# Tuning a nanobody against UPF0102 protein A2Y95_13105

The surface this nanobody covers on the bacterial UPF0102 protein A2Y95_13105 consists of a helix, the loop after it and a neighbouring strand, with other loops at the rim. It mixes hydrophobic side chains with several arginines.

Target sequence: MRRRTGATGEALARRALEREGYRVLSCNYRCRYGEVDLVAEERGIIAFVEVKTRRGGAFGLPALAVTRAKRGRMIRVALHYLATNRLTGVTARFDVVSVIASSEGWKVEILRNAFSVEEGG

Starting nanobody: QVQLQESGGGLVQAGGSLRLSCAASGSISSFNYLGWYRQAPGKQRELVAVIILGEIDYADSVKGRFTISRDNAKNTVYLQMDSLRPEDTAVYYCNAARLGYVYYDYWGQGTQVTVSS

This is the structural model for those sequences.
Amino acid sequence: MRRRTGATGEALARRALEREGYRVLSCNYRCRYGEVDLVAEERGIIAFVEVKTRRGGAFGLPALAVTRAKRGRMIRVALHYLATNRLTGVTARFDVVSVIASSEGWKVEILRNAFSVEEGG
Amino acid sequence: QVQLQESGGGLVQAGGSLRLSCAASGSISSFNYLGWYRQAPGKQRELVAVIILGEIDYADSVKGRFTISRDNAKNTVYLQMDSLRPEDTAVYYCNAARLGYVYYDYWGQGTQVTVSS
Repeated sequence: MRRRTGATGEALARRALEREGYRVLSCNYRCRYGEVDLVAEERGIIAFVEVKTRRGGAFGLPALAVTRAKRGRMIRVALHYLATNRLTGVTARFDVVSVIASSEGWKVEILRNAFSVEEGG
Repeated sequence: QVQLQESGGGLVQAGGSLRLSCAASGSISSFNYLGWYRQAPGKQRELVAVIILGEIDYADSVKGRFTISRDNAKNTVYLQMDSLRPEDTAVYYCNAARLGYVYYDYWGQGTQVTVSS
């Protein structure tokens, strides 16, 4: 039932992002540090996007949370993308797109700035 | 505006060792990416070793022979190179990057390492 690739969920997320003015730069970006579902640009900001599919009726914002381990992987992938594309001086952001299945179809919600890079020692 | 300066390169016989240093003109404690790259004549620049979000990674070709480390108090990144081979001959570059809201990176000028057979 739930897709391994999340292909339908990612397609829905892409369409929603494009409707909101994002330009998708890469789908399923992979490198040695992990993967990110979408890389997109919105008004000069590069967004690294996690797509989450869930069933309707779920409570609260915790269902949209990105785990600490996943956040670390996404930040490493973002560093690799930015370095590889020589994007010094660019603002970057981490977004979540929630794709919610319900009896009435699919709802897609965009959470901008779902988490920030935390500096650790 | 952080400046990076590599040192410690030179000529060494195969099997020998060198230690490269990369001195930063400012604090490196806020950088979440510190790395060494190399470029041999006619080849693309390749990653050799990196400290990324505090975790260390190496190119397969140098694993077990090279060691990256950092000293935040001295604002210096090191590359200890042991069991050197002629194939390690290259210009070695230090790279430092930080991602907060804005991504910045900095590069050194490079230091030549030549490994003779």

Every structure and outcome here is a model's prediction, not a lab measurement. Numbering runs sequentially along each chain, with no antibody scheme applied. Each mutant is built on and compared with the incumbent, the best design so far.

## 1. Positions 57 and 103

The substitutions are D to W at position 57 in CDR2 and Y to L at position 103 in CDR3. D57 forms a salt bridge with target R32. Y103 lies against target L79, L82, A83, L87 and T88, and its backbone hydrogen-bonds to those of G89 and V90.

Given this pair, the model would expect greatly diminished binding. It cannot place the nanobody reliably, and either substitution could be responsible.

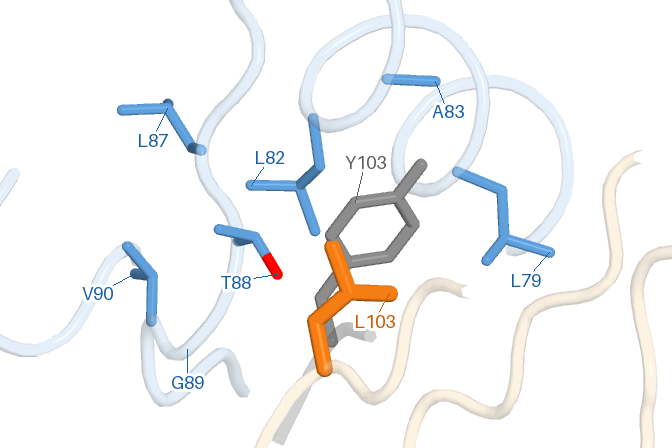
Y to L at position 103 with target L79, L82 and L87 (old side chain gray, new orange, target blue). Dashes in these pictures mark polar contacts in a single prediction; the discussion ignores those that don't recur across predictions.

## 2. Position 53

This mutant changes L to D at position 53, where the CDR2 leucine rests on I75 and R76 of the target helix.

Introduced into the binder, aspartate severely compromises predicted affinity. D53 only grazes target R76, and binder E55 loses its salt bridge to that arginine. Despite the nearby positive charge, this spot seems to need a nonpolar side chain.

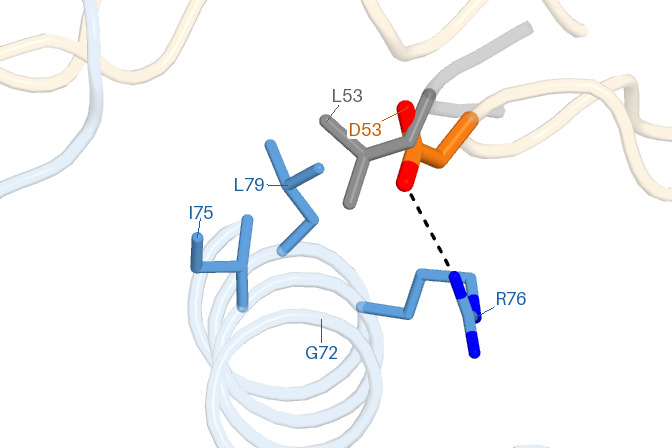
L to D at position 53 with target G72, I75, R76 and L79.

## 3. Positions 32 and 99

Here N to V at position 32 in CDR1 accompanies L to M at position 99 in CDR3. N32 brushes target L79 and V117, while L99 sits among target L79, L82, F94 and V117.

The variant is predicted to bind less strongly. V32 settles against target L79 and M99 keeps leucine's partners, but binder Y33 loses target L79 and binder Y103 loses target A83. The new side chains may fit at their neighbours' expense.

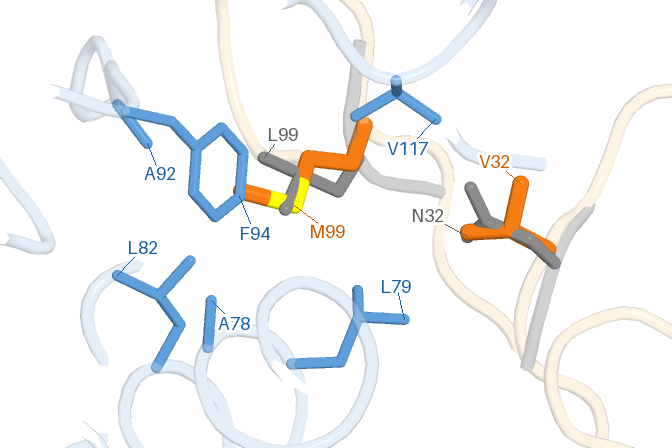
N to V at position 32 and L to M at position 99 with target L79, L82, F94 and V117.

## 4. Positions 53 and 105

L to I at position 53 comes with D to F at position 105. L53 contacts target I75 and R76, and D105 in CDR3 has a backbone hydrogen bond to target T88.

The predicted outcome is a large loss of affinity. No dependable complex emerges, so the contacts cannot tell us whether the altered branching or the new ring is at fault.

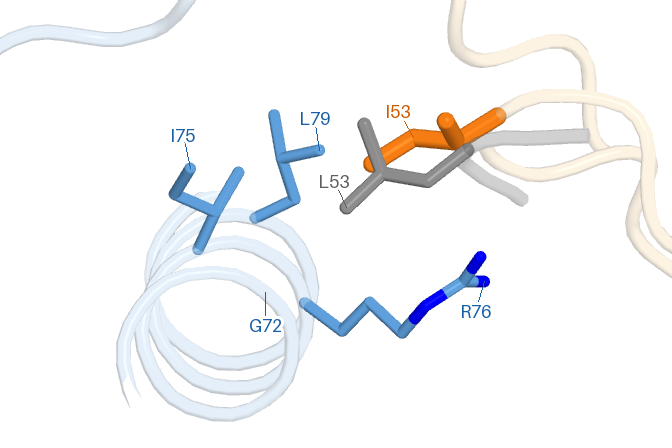
L to I at position 53 with target G72, I75, R76 and L79.

## 5. Position 102

The substitution is V to T at position 102, a CDR3 residue lying against target G89.

Given threonine, the model would expect essentially unaltered binding, and the incumbent stays. T102 keeps the same contact, suggesting that a hydroxyl is tolerated when valine's shape is preserved.

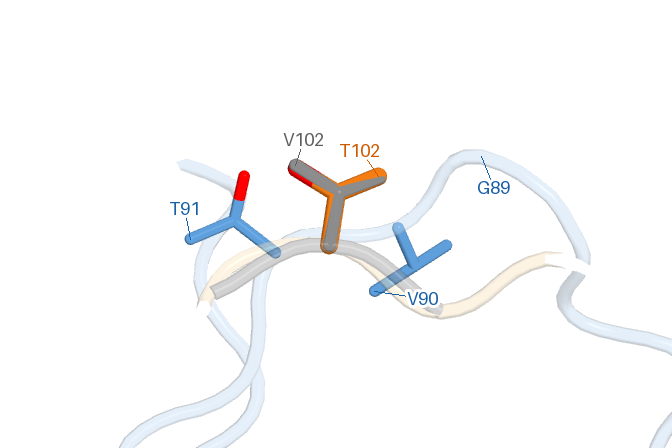
V to T at position 102 with target G89, V90 and T91.

## 6. Positions 53 and 103

This mutant combines L to V at position 53 with Y to M at position 103. The leucine touches target I75 and R76, and the tyrosine spans the target's helix and following loop.

Together, these substitutions badly compromise modelled affinity, leaving the binding mode uncertain. Both side chains shrink, so lost packing is plausible at either site.

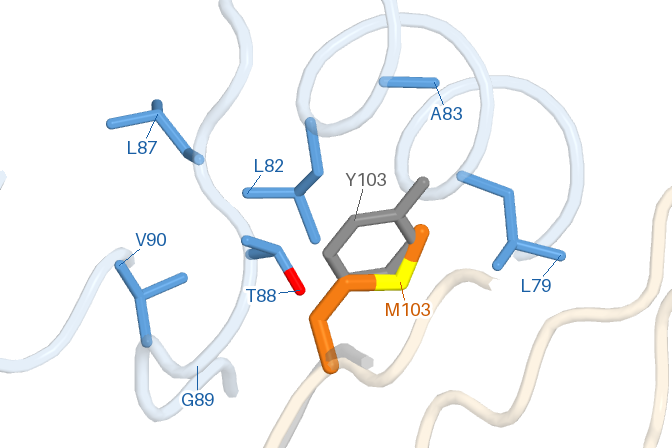
Y to M at position 103 with target L79, L82, A83 and L87.

## 7. Positions 50 and 103

V to M at position 50 in CDR2 is paired with Y to H at position 103. V50 hardly reaches target Y33, whereas Y103 nestles among target L79, L82 and L87.

This variant is expected to bind far less strongly, and the model finds no convincing placement. Histidine may be too small and polar for those leucines, although the methionine could also contribute.

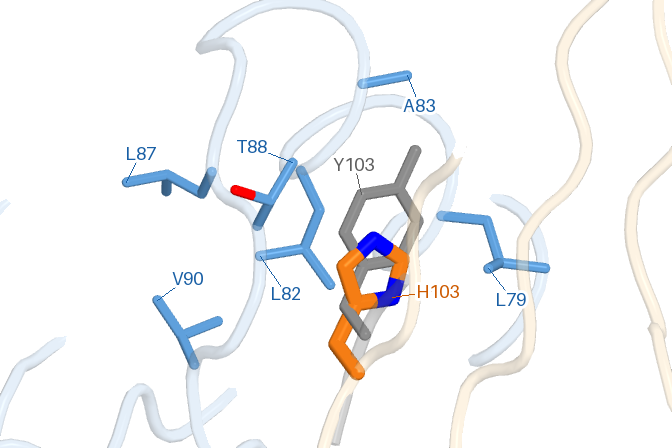
Y to H at position 103 with target L79, L82, A83 and L87.

## 8. Position 52

The change is I to W at position 52, where the CDR2 isoleucine meets target Y33, R76 and L79.

For tryptophan, the prediction is a steep loss of affinity. There is no trustworthy pose to inspect, but the indole is probably too bulky for the space between the target's loop and helix.

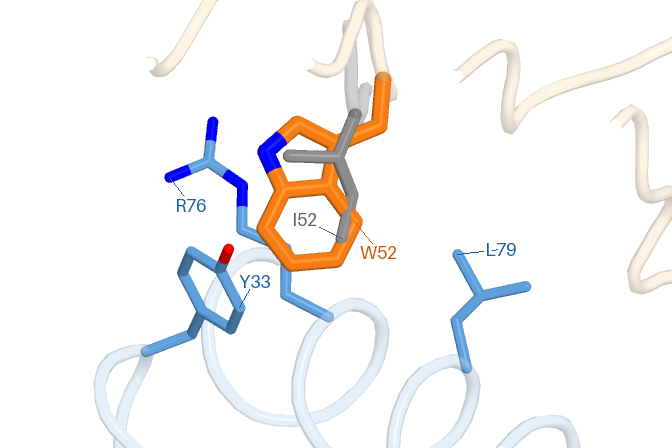
I to W at position 52 with target Y33, R76 and L79.

## 9. Positions 103 and 105

Y to L at position 103 now joins D to E at position 105. Y103 covers the target patch around L82 and L87, and D105 makes its backbone hydrogen bond to target T88.

Given both, the model would expect sharply diminished binding. It settles on no clear complex. The leucine, shared with mutant 1, is the natural suspect, though neither mutant isolates it.

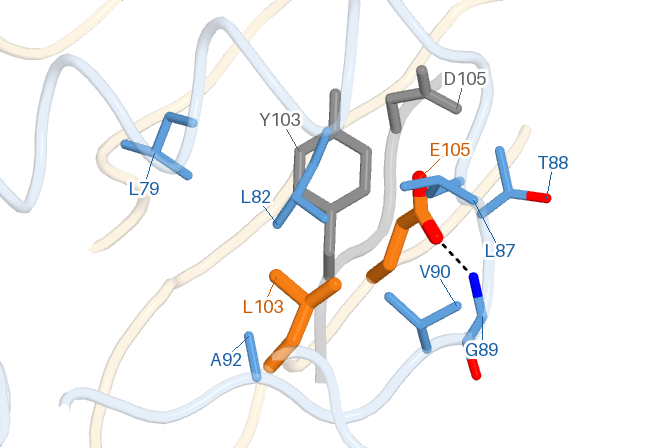
Y to L at position 103 and D to E at position 105 with target L79, L82, L87 and T88.

## 10. Positions 57 and 101

The substitutions are D to G at position 57 and Y to F at position 101. D57 pairs with target R32, while Y101 in CDR3 bonds backbone to backbone with target A92.

Introduced together, they roughly conserve predicted affinity and are not kept. G57 gives up the salt bridge, while F101 retains the backbone bond and leans on target T91. Either the bridge is dispensable or the new packing offsets its loss.

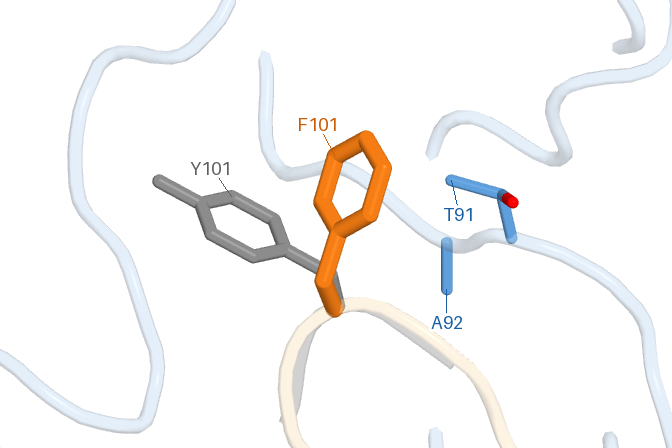
Y to F at position 101 with target T91 and A92.

## 11. Positions 52 and 101

I to L at position 52 comes with Y to N at position 101. I52 touches target Y33, R76 and L79, and Y101 holds the backbone of target A92.

According to the model, this variant binds less strongly. N101 preserves the backbone bond, but L52 loses target L79, and binder Y58 loses its backbone hydrogen bond to target R32. That hints at a poorer CDR2 fit, without clearing the asparagine.

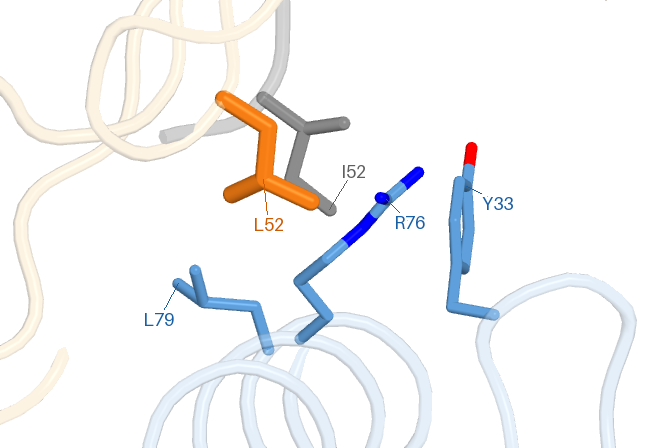
I to L at position 52 with target Y33, R76 and L79.

## 12. Position 33

This mutant changes Y to M at position 33 in the binder's CDR1, where the tyrosine rests on target L79.

The predicted outcome is a gain of affinity, making this the new incumbent. M33 only skims target L79, so added contact does not explain the gain. Perhaps a slimmer, flexible side chain lets the surrounding loops seat better.

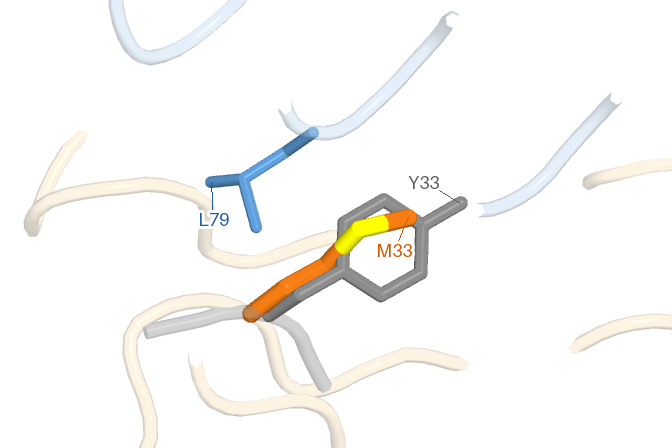
Y to M at binder position 33 with target L79.

## 13. Positions 58 and 101

On the M33 background come Y to T at position 58 in CDR2 and Y to R at position 101. The original tyrosines make backbone hydrogen bonds to target R32 and A92, respectively.

Given this pair, the model would expect improved binding, and both carry forward. R101 keeps its backbone bond, while T58 has little contact with target R32. Binder framework K63 no longer sits near that arginine, and a hydrogen bond from binder D105 to target T88 disappears. Reduced charge repulsion may help, but neither substitution can be credited alone.

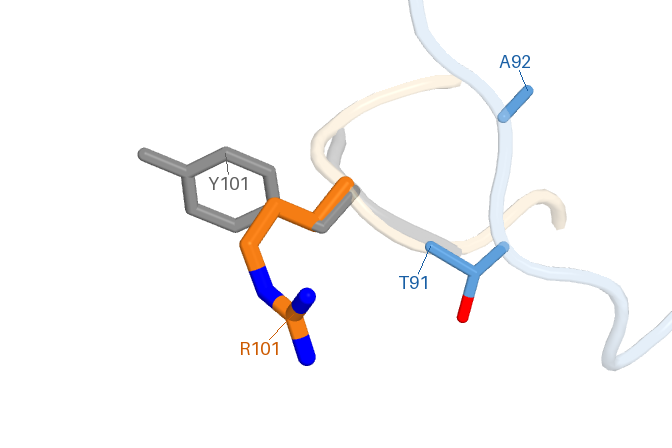
Y to R at position 101 with target T91 and A92.

## 14. Positions 57 and 100

D to S at position 57 is combined with G to L at position 100. In the incumbent, D57 salt-bridges target R32 and hydrogen-bonds to target Y33, while G100 in CDR3 scarcely meets target A92.

With both introduced, computed affinity is about conserved, so the incumbent stands. S57 touches both of aspartate's partners and hydrogen-bonds to target R32, and L100 reaches target V117 and E119. Binder M33 gains packing with target L79 and A83, and binder I52 gains a backbone hydrogen bond to target R76. These additions may merely balance the lost salt bridge.

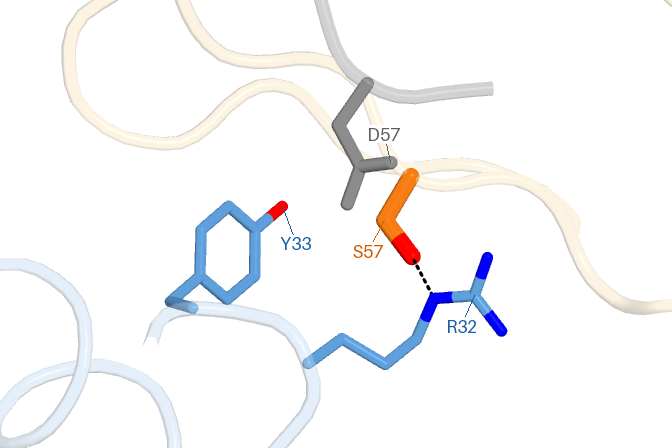
D to S at position 57 with target R32 and Y33.

## 15. Position 103

The lone substitution is Y to I at position 103, replacing the residue that contacts target L79, L82, A83, L87 and T88.

The isoleucine variant is predicted to bind far less strongly, with no reliable docking arrangement. Hydrophobicity alone appears insufficient here: a short, branched side chain probably cannot span the patch as tyrosine does.

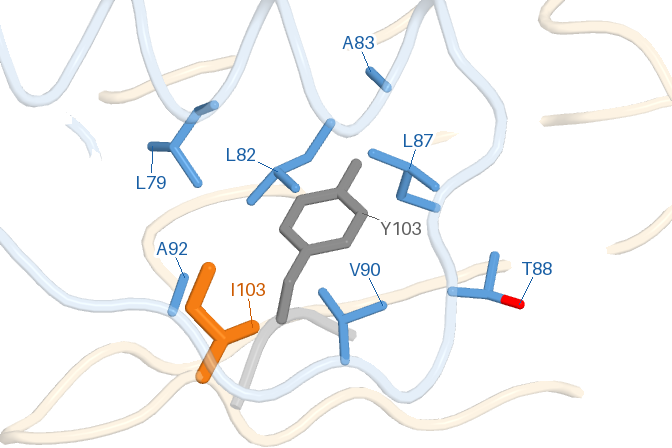
Y to I at position 103 with target L79, L82, A83 and L87.

## 16. Positions 52 and 103

I to F at position 52 accompanies Y to V at position 103. Both original residues touch target L79, with I52 also reaching target Y33 and R76, and Y103 the target loop around L87.

The prediction for this pair is a heavy loss of affinity, and the pose is unresolved. Crowding at 52 and underfilling at 103 would each fit the earlier single substitutions.

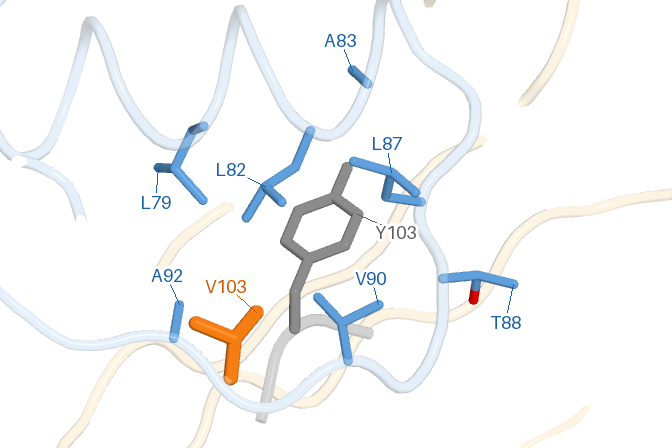
Y to V at position 103 with target L79, L82, A83 and L87.

## 17. Positions 31 and 54

This mutant has F to W at position 31 in CDR1 and G to S at position 54 in CDR2. Neither original residue touches the target consistently.

Given these changes, the model would expect much the same binding, and neither is kept. The new residues also lack persistent contacts. Binder I52 and E55 add interactions with target R76, and binder D105 with target T88, to no evident benefit.

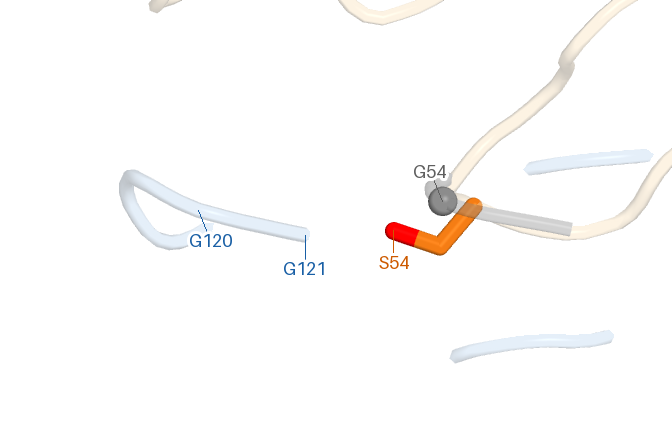
G to S at position 54 with target G120 and G121.

## 18. Positions 100 and 105

G to L at position 100 is paired with D to E at position 105. G100 makes glancing contact with target A92, and D105 has a backbone hydrogen bond to target T88.

Introduced into the binder, the pair improves predicted affinity and is kept. L100 lies against target V117 and E119. E105 retains the backbone bond, rests against target T88 and forms a salt bridge with target R86, plausibly thanks to its longer reach. Binder I52 and E55 engage target R76 more fully, while binder L99 trades target L79 for A92. Neither substitution is tested alone, so the credit cannot be divided.

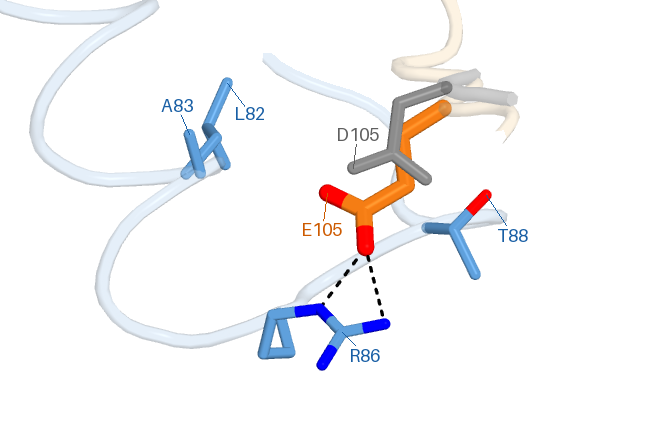
D to E at position 105 with target L82, A83, R86 and T88.

## What this target wants

The best design is mutant 18, which differs from the start by M33, T58, L100, R101 and E105. Its interface is confidently modelled, and its predicted binding is far better than the starting nanobody's.

Final sequence: QVQLQESGGGLVQAGGSLRLSCAASGSISSFNMLGWYRQAPGKQRELVAVIILGEIDTADSVKGRFTISRDNAKNTVYLQMDSLRPEDTAVYYCNAARLLRVYYEYWGQGTQVTVSS

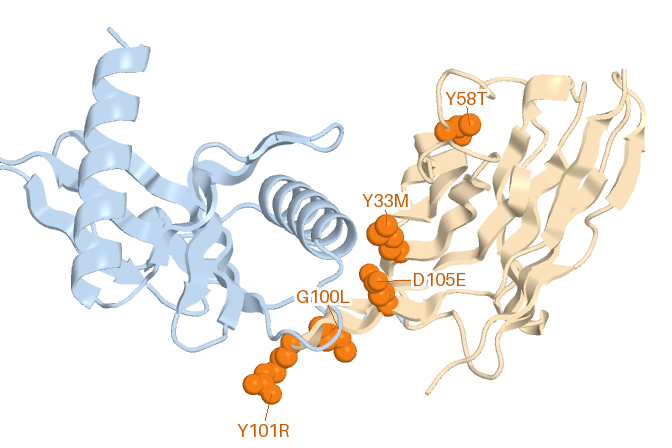
The final complex, with the target pale blue, the binder pale orange and side chains that differ from the start as orange spheres.

The predictions favor keeping the binder's core: Y103 across the target's leucine-rich helix and loop, a compact I52 between target Y33 and the helix, and a nonpolar L53 against target I75 and R76. Binder L99 covers the patch around target F94. Positions 101 and 102 look more permissive, with the backbone bond at 101 surviving every side chain tried.

Around that core, they favor methionine over tyrosine at binder position 33, T58 together with R101, and L100 together with E105. The acidic binder residues E55, D57 and E105 meet target R76, R32 and R86, respectively, although D57 appears replaceable by small residues in the combinations tried.

The clearest things to avoid are aspartate at 53, a bulky aromatic at 52 and replacement of Y103, since every mutant lacking that tyrosine is predicted to bind far more weakly.